Nanobody substitutions against a Sphingomonas SpoVT-AbrB domain-containing protein

Target sequence: MDGNELERIAGPHDSKAAKIRALNEAGVSTTDISTFLGIRYQHTYNVLLRAGRIKRDSDTGEQAPVLALDVGSDGTVVLPASVLDDFDLQQGGQLFVRQTPDGLLLMPRQAAIAEMARVAAERMPEHASLLKSLLQGYTD

Starting nanobody: QVQLVESGGGLVQAGGSLRLSCAASGSIFSIAIMGWYRQAPGKQRELVAAIIGSDRTNYADSVKGRFTLSRDNAKNTVYLQMNSLKPEDTAVYYCNVLLLGNYWGQGTQVTVSS

In silico complex, binder last:
């Protein structure tokens, strides 16, 4: 659906919530609505959730589309802006990688810290509370 | 893989000082917890000191005020400065790195004679 058609559907409505609902009824995805209106995905999602148009993410696949990312011949992968926003990496930063049997698990900093606390509890239970105390509030 | 190289152990008289070093190679990040554990014969391994980032540290009560743990992030190296050593500090000291895995050094012997 092109931008002229999106504007025709959204244009008669006075609020972003009304625009969101109208675009959804016309079959526009949550992601595309967010892009067209220049708003965050979570805002669109919450409007549709309150309107009863979608279920929580655990019940559907609508929240997170599958991404195809190209790997360059030098091994580079370019993360799209939506992924950077989800990981709070708009200003740069790090992802931490764990290899799994099925692929790679990429973790932002806070998820990696939580995983370290889990490993401490599993592997060093006698010292887990001290190590968790060290991790608590760490923002470096 | 993370590889750890410990140094600085040895024999010292009570009241003396030693400095242990642990250099880490491989994929080490600032979020890693690095530290030292010790084990005396017939005893359980105990945490001595741990550090995350540049200066956030915790110490066992038995070493507080006598031992100082520091970290050089550029070299991926931690140092344990051990002052006012006592015979009860005698143990094998193990370097540990906790990241998305749990990595141990081979240990270095510290012996404090009375």
């Amino acid at each position: 659906m092109d931008g002229n058609e999106l504007e025709r559907i959204a244009g008669p409505h006075d609020s972003k919530a009304a625009k969101i609902r109208a675009l959804n009824e016309a079959g526009v995805s949550t992601t595309d609505i967010s892009t067209f209106l220049g708003i965050r995905y979570q805002h669109t999602y919450n409007v549709l959730l309150r309107a009863g148009r979608i279920k929580r993410d655990s019940d559907t696949g609508e929240q997170a589309p599958v991404l195809a990312l190209d790997v360059g011949s030098d091994g580079t992968v370019v993360l799209p802006a939506s992924v950077l926003d989800d990981f709070d990496l708009q200003q740069g930063g790090q992802l931490f990688v764990r290899q799994t049997p099925d692929g790679l698990l990429l973790m932002p900093r806070q998820a990696a810290i939580a995983e370290m606390a889990r490993v401490a509890a599993e592997r060093m239970p006698e010292h887990a509370s001290l190590l968790k105390s060290l991790l608590q509030g760490y923002t470096d | 893989q993370v590889q750890l190289v410990e140094s600085g152990g040895g024999l010292v008289q009570a009241g003396g000082s030693l400095r242990l070093s642990c250099a880490a190679s491989g994929s080490i990040f600032s979020i890693a917890i690095m530290g030292w554990y010790r084990q005396a014969p017939g005893k359980q391994r105990e945490l001595v000191a741990a550090i995350i980032g540049s200066d956030r540290t915790n110490y066992a009560d038995s070493v507080k005020g006598r031992f100082t743990l520091s970290r050089d992030n550029a070299k991926n190296t931690v140092y344990l400065q051990m002052n006012s050593l006592k015979p009860e500090d005698t143990a094998v000291y193990y370097c540990n790195v906790l990241l998305l895995g749990n990595y141990w050094g081979q240990g270095t012997q510290v012996t404090v004679s009375s």

The site is a largely hydrophobic helical surface that includes target Met116, Val119, Leu131, Leu134 and Tyr138, with Phe96 on a strand and Met124 and His127 in a loop. All three nanobody CDRs and some framework residues touch it. Numbering is sequential along each chain, with no antibody scheme. Every structure and binding outcome here is a prediction, with no measurement behind it.

Each design substitutes binder residues in the baseline, the best sequence so far.

Q: Binder Gly53 in CDR2 grazes target Tyr138 and Asp140, while Leu98 in CDR3 packs on target Val119 and Met124. What does Gly53Leu + Leu98Val do?

A: Predicted affinity is lower. No reliable pose emerges, so contacts cannot explain why, though the shorter valine may fall short of leucine's partners.

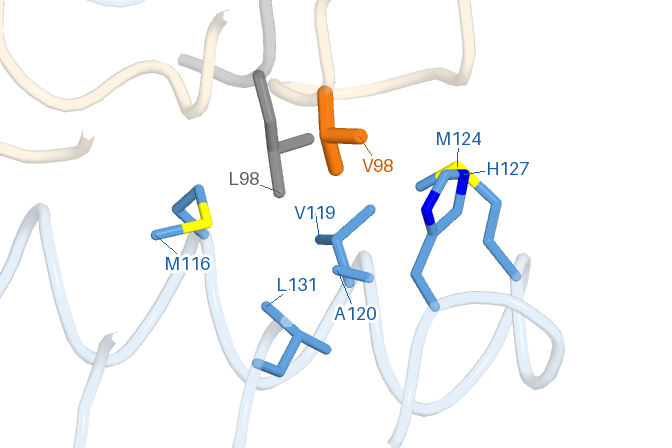
Leu98Val near target Val119 and Met124, with the old side chain gray, the new one orange and target residues blue. These views use one predicted model apiece and draw its polar contacts as dashes; the text counts only contacts that most of the models share.

Q: What about Asn96Pro + Leu98Phe, where binder Asn96 only brushes target Met124 and Leu98 lies against it and Val119?

A: The design scores below the baseline, and its placement is uncertain. Proline removes a backbone hydrogen-bond donor and phenylalanine adds rigid bulk; either could disturb CDR3.

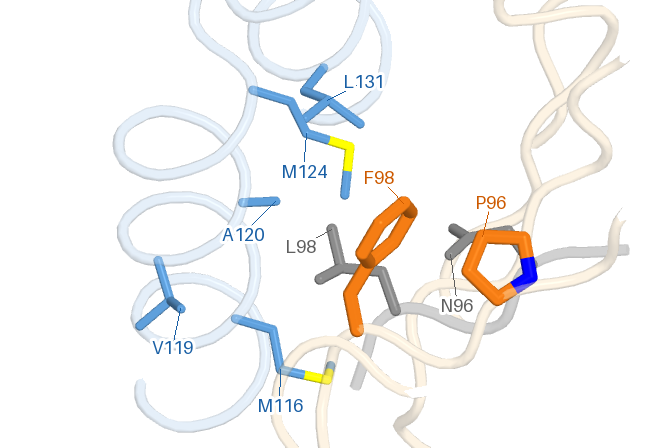
Asn96Pro + Leu98Phe near target Met116, Val119 and Met124.

Q: Next to that same Leu98, binder Leu99 lightly touches target Met116. How does Leu98Asn + Leu99Arg fare?

A: The modelled interaction gets weaker, again without a dependable pose. Polar and charged groups probably suit this oily surface poorly.

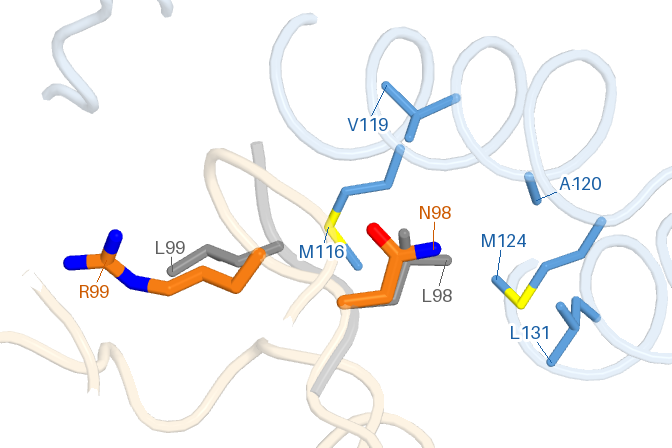
Leu98Asn + Leu99Arg laid onto the earlier design's pose, near target Met116, Val119 and Met124.

Q: Binder Ser30 in CDR1 makes a backbone hydrogen bond to target Tyr138, and Ile52 packs on target Leu134 and Tyr138. What follows from Ser30Asn + Ile52Ala?

A: Predicted affinity is far higher, and both substitutions enter the baseline. Asn30 only skims target Gln94 and Tyr138, while Ala52 still packs on Tyr138. Binder Ile31 now makes the backbone hydrogen bond to Tyr138, and binder Leu100 and Asn102 reach target Phe96 and Arg123, respectively. A smaller residue at 52 may let the surfaces settle together, but neither substitution is tested alone.

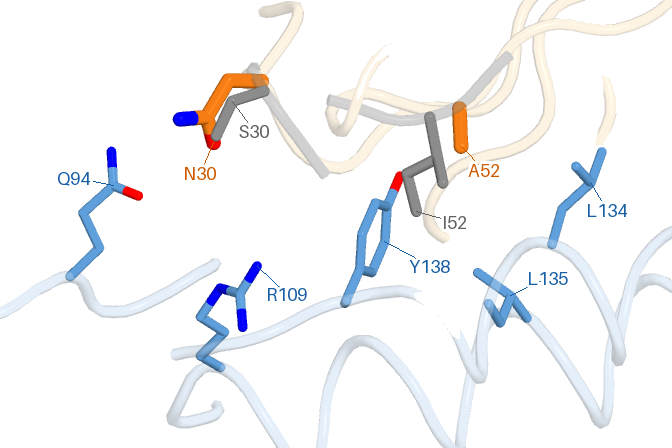
Ser30Asn + Ile52Ala near target Gln94, Leu134 and Tyr138.

Q: Binder Arg56 hydrogen-bonds to the target Ser133 backbone and rests on Leu134; Leu98 now contacts target Val119, Met124 and Leu131. What does Arg56Trp + Leu98Trp do?

A: It is predicted to destabilize the complex. Trp56 lies on target Ser133 and Leu134 without the hydrogen bond, and Trp98 additionally reaches target Met116, Ala120 and His127. The pose shifts, and binder Ile31 loses target Tyr138. The rings may be gaining local contact at the expense of overall fit.

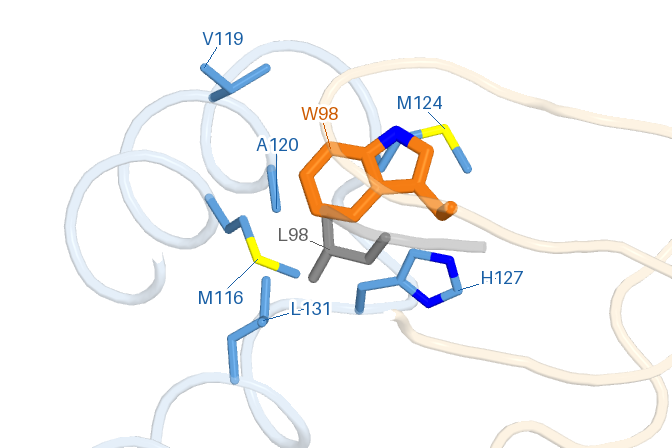
Leu98Trp among target Met116, Val119, Met124 and Leu131.

Q: Binder Ser54 sits against target Tyr138, and Leu98 against target Val119, Met124 and Leu131. How does Ser54Tyr + Leu98Trp compare?

A: It scores far below the baseline. Tyr54 finds no stable contact, although Trp98 again spreads across the helical surface. Binder Ile31 loses its hydrogen bond, and binder Asn102 and Trp104 leave target Arg123 and Met124. Added bulk plausibly pushes neighbours out of place.

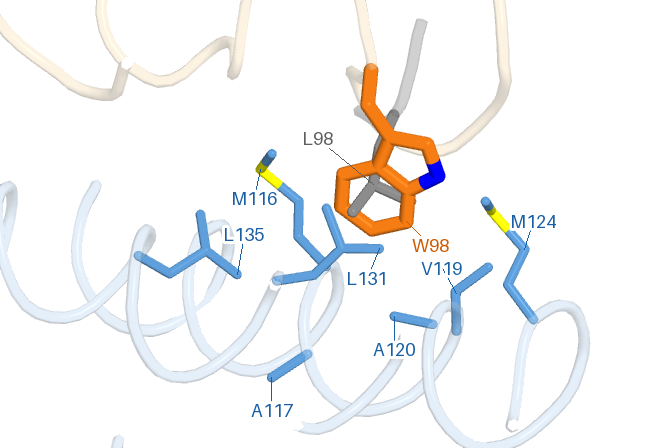
Leu98Trp near target Val119, Ala120, Met124 and Leu135.

Q: Binder Asn30 skims target Gln94 and Tyr138, and Thr57 grazes target Leu134. What comes of Asn30Gln + Thr57Val?

A: Predicted affinity is essentially unchanged, and the baseline stays. Gln30 brushes Tyr138 and Val57 brushes Leu134. Both positions seem peripheral enough to tolerate conservative substitutions.

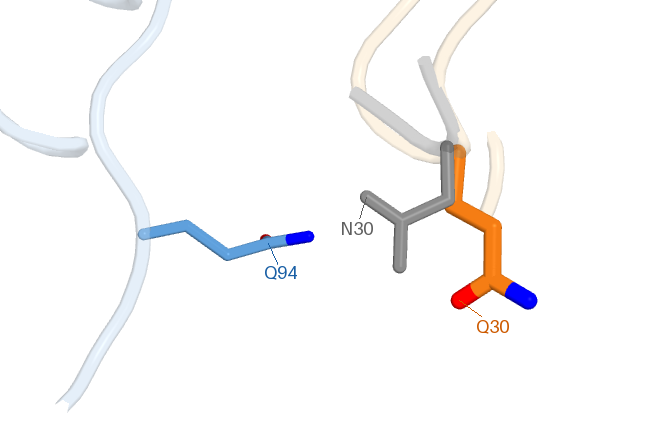
Asn30Gln beside target Gln94.

Q: What happens with Arg56Phe + Leu98Trp, replacing the arginine bonded to target Ser133 and the leucine on target Val119, Met124 and Leu131?

A: The modelled interaction weakens. Phe56 packs on target Ser133 and Leu134, Trp98 covers a wider patch, and the pose shifts, separating binder Ile31 from target Tyr138. Trp98 is the common suspect in these designs, though losing the hydrogen bond at 56 may also matter.

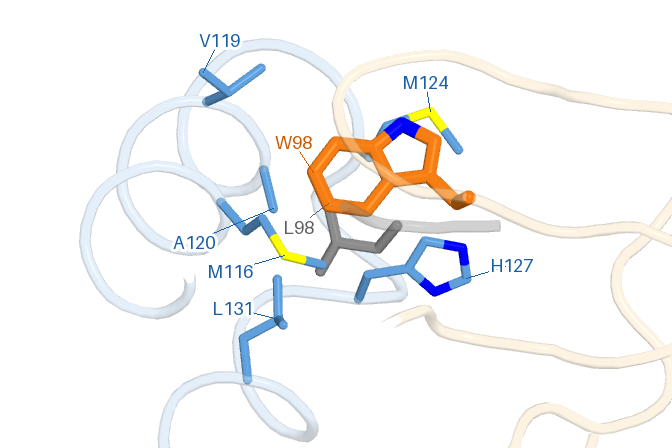
Leu98Trp beside target Met116, Ala120, His127 and Leu131.

Q: Binder Phe29 packs on target Phe96, and Leu99 just reaches target Met116. What does Phe29Leu + Leu99Ser change?

A: The design scores about level with the baseline and is not kept. Leu29 still packs on Phe96, and Ser99 still grazes Met116. Position 29 apparently needs no aromatic ring, and 99 seems to contribute little direct contact.

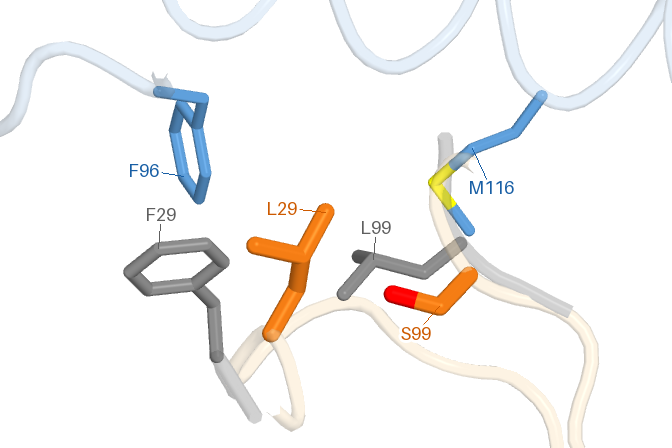
Phe29Leu + Leu99Ser near target Phe96 and Met116.

Q: Binder Ala52 contacts target Tyr138, and Asn58 contacts target Leu130. How does Ala52Leu + Asn58Asp fare?

A: Predicted affinity is much lower. Leu52 touches target Leu130, Leu134 and Tyr138, and Asp58 stays on Leu130, but binder Ile31 and Arg56 lose hydrogen bonds. Leucine may act as a wedge, while aspartate puts a charge against a hydrophobic side chain.

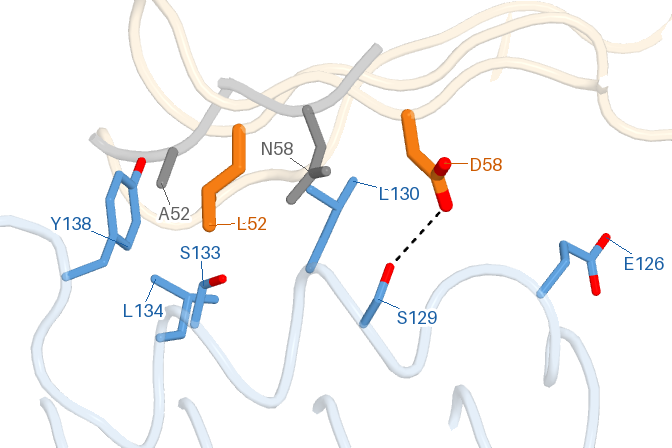
Ala52Leu + Asn58Asp near target Leu130, Leu134 and Tyr138.

Q: Binder Gly53 has a backbone hydrogen bond to target Tyr138, and Asn102 lies on target Arg123 and Met124. What is the effect of Gly53Glu + Asn102Met?

A: The pair is predicted to stabilize the complex and joins the baseline. Glu53 keeps the hydrogen bond, packs on Tyr138 and forms a salt bridge with target Arg109. Met102 keeps the same partners, probably matching their nonpolar parts better. Either could account for the gain.

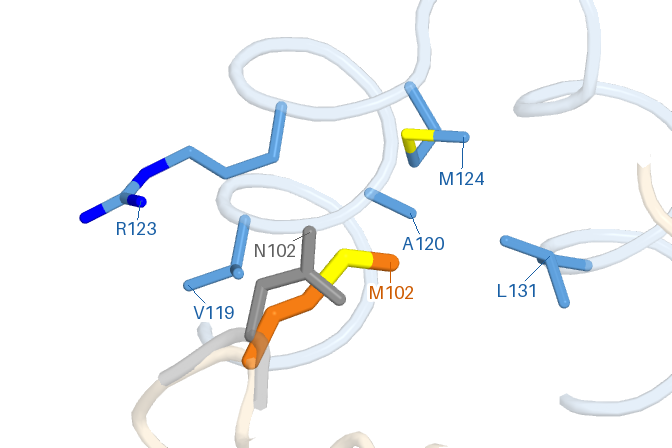
Asn102Met near target Val119, Arg123 and Met124.

Q: Binder Ala52 now touches target Leu134 and Tyr138, while Glu53 engages target Arg109 and Tyr138. What does Ala52Tyr + Glu53Asp do?

A: The modelled interaction gets far weaker. Tyr52 hydrogen-bonds to Arg109 and packs on target Leu134 and Leu135, but Asp53 holds no lasting contact and binder Ile31 loses Tyr138. The ring likely crowds this corner, and aspartate may be too short to replace glutamate.

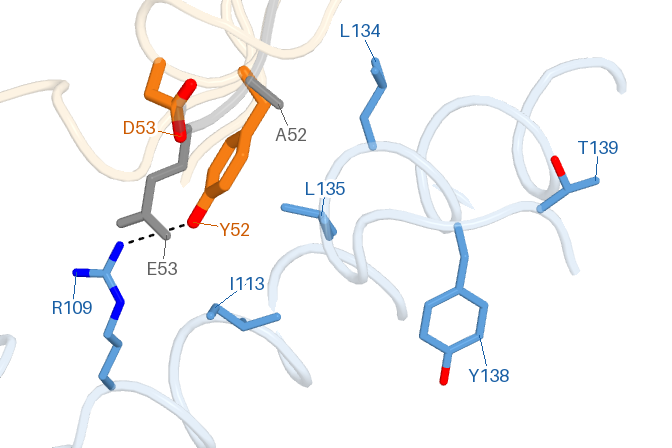
Ala52Tyr + Glu53Asp near target Arg109, Leu134 and Tyr138.

Q: With binder Ala52 on target Leu134 and Tyr138, and Leu98 on target Met116 and Val119, how does Ala52Tyr + Leu98Met compare?

A: It scores far below the baseline. No trustworthy pose is available to explain this. Crowding at 52 would fit the earlier designs, but methionine may share the blame.

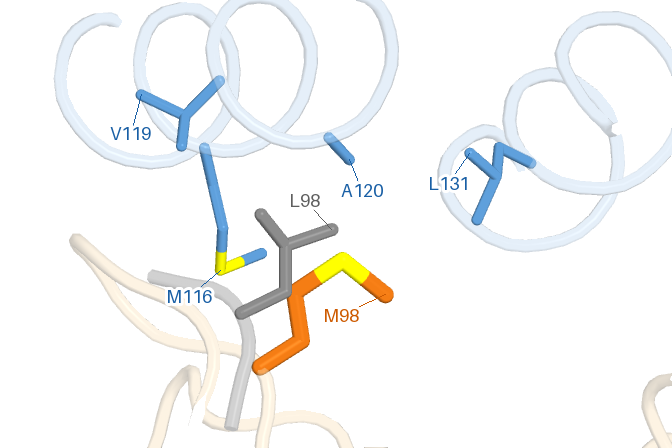
Leu98Met near target Met116, Val119 and Leu131.

Q: Binder Asn58 packs on target Leu130 and Leu134, and Leu99 on target Met116. What follows from Asn58Gly + Leu99Met?

A: Predicted affinity is higher, and both are carried forward. Gly58 and Met99 only graze those partners. Binder Asn30 gains a hydrogen bond to target Gln94, while binder Ile31 loses its bond to target Tyr138. The contacts offer no clear explanation, though removing a polar group from beside the target leucines may help.

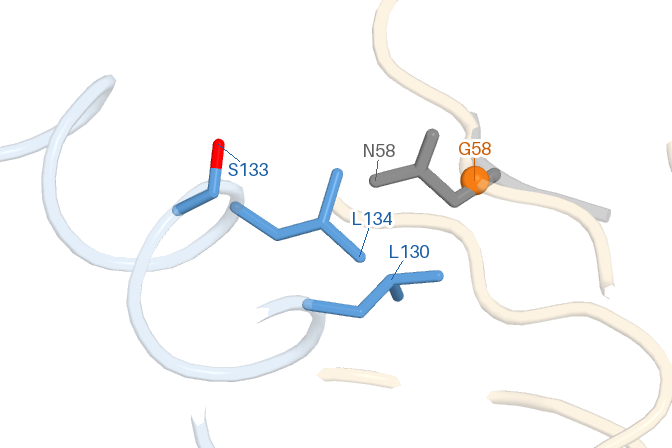
Asn58Gly near target Leu130, Ser133 and Leu134.

Q: Binder Arg56 now hydrogen-bonds to the target Leu134 backbone and packs on Gly137; binder Tyr59 brushes target Leu130. What does Arg56Asn + Tyr59Phe do?

A: The modelled interaction holds about steady, so the baseline remains. Asn56 preserves the hydrogen bond and Phe59 the light touch, suggesting that neither arginine's charge nor tyrosine's hydroxyl is essential.

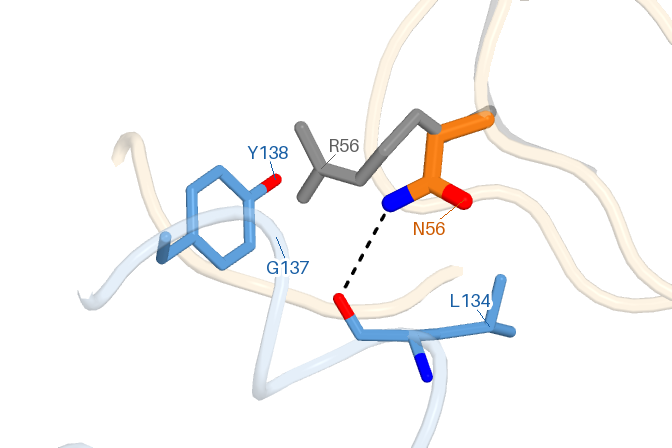
Arg56Asn near target Leu134, Gly137 and Tyr138.

The best design carries Ser30Asn + Ile52Ala + Gly53Glu + Asn58Gly + Leu99Met + Asn102Met. Its predicted affinity is far higher than the starting nanobody's, and its modelled interface is moderately confident.

Final sequence: QVQLVESGGGLVQAGGSLRLSCAASGSIFNIAIMGWYRQAPGKQRELVAAIAESDRTGYADSVKGRFTLSRDNAKNTVYLQMNSLKPEDTAVYYCNVLMLGMYWGQGTQVTVSS

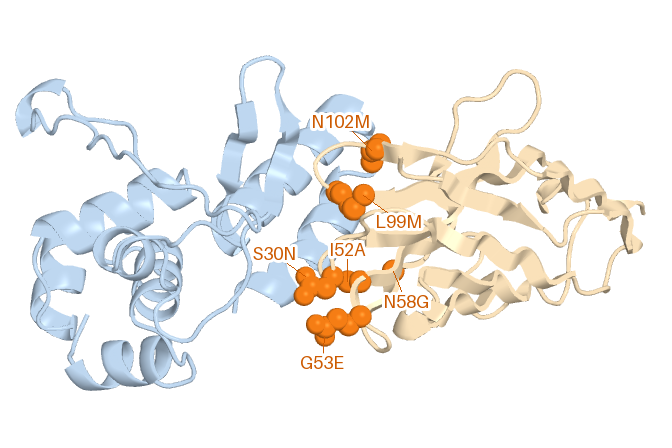
The whole final complex, with the target pale blue, the binder pale orange and side chains that differ from the start as orange spheres.

For this target, the predictions favor a hydrophobic binder face with carefully sized side chains. Binder Phe29 and Ile31 cover target Phe96, Ile31 also meets target Met116 and Tyr138, and Ile33 covers target Leu134 and Leu135. Binder Leu98 sits on target Val119, and Leu100 on target Met107, Ala112 and Glu115. Binder Tyr37, Met102 and Trp104 gather around target Met124, while Leu47 holds target His127 and Leu130.

In CDR2, they favor small residues at 52 and 58, a hydrogen-bond donor at 56, and glutamate at 53, which packs on target Tyr138 although its salt bridge is absent from the final model. They disfavor bulk at 52 and replacements of Leu98, even ones that touch more of the target. Because substitutions always come in pairs, these preferences remain inferences.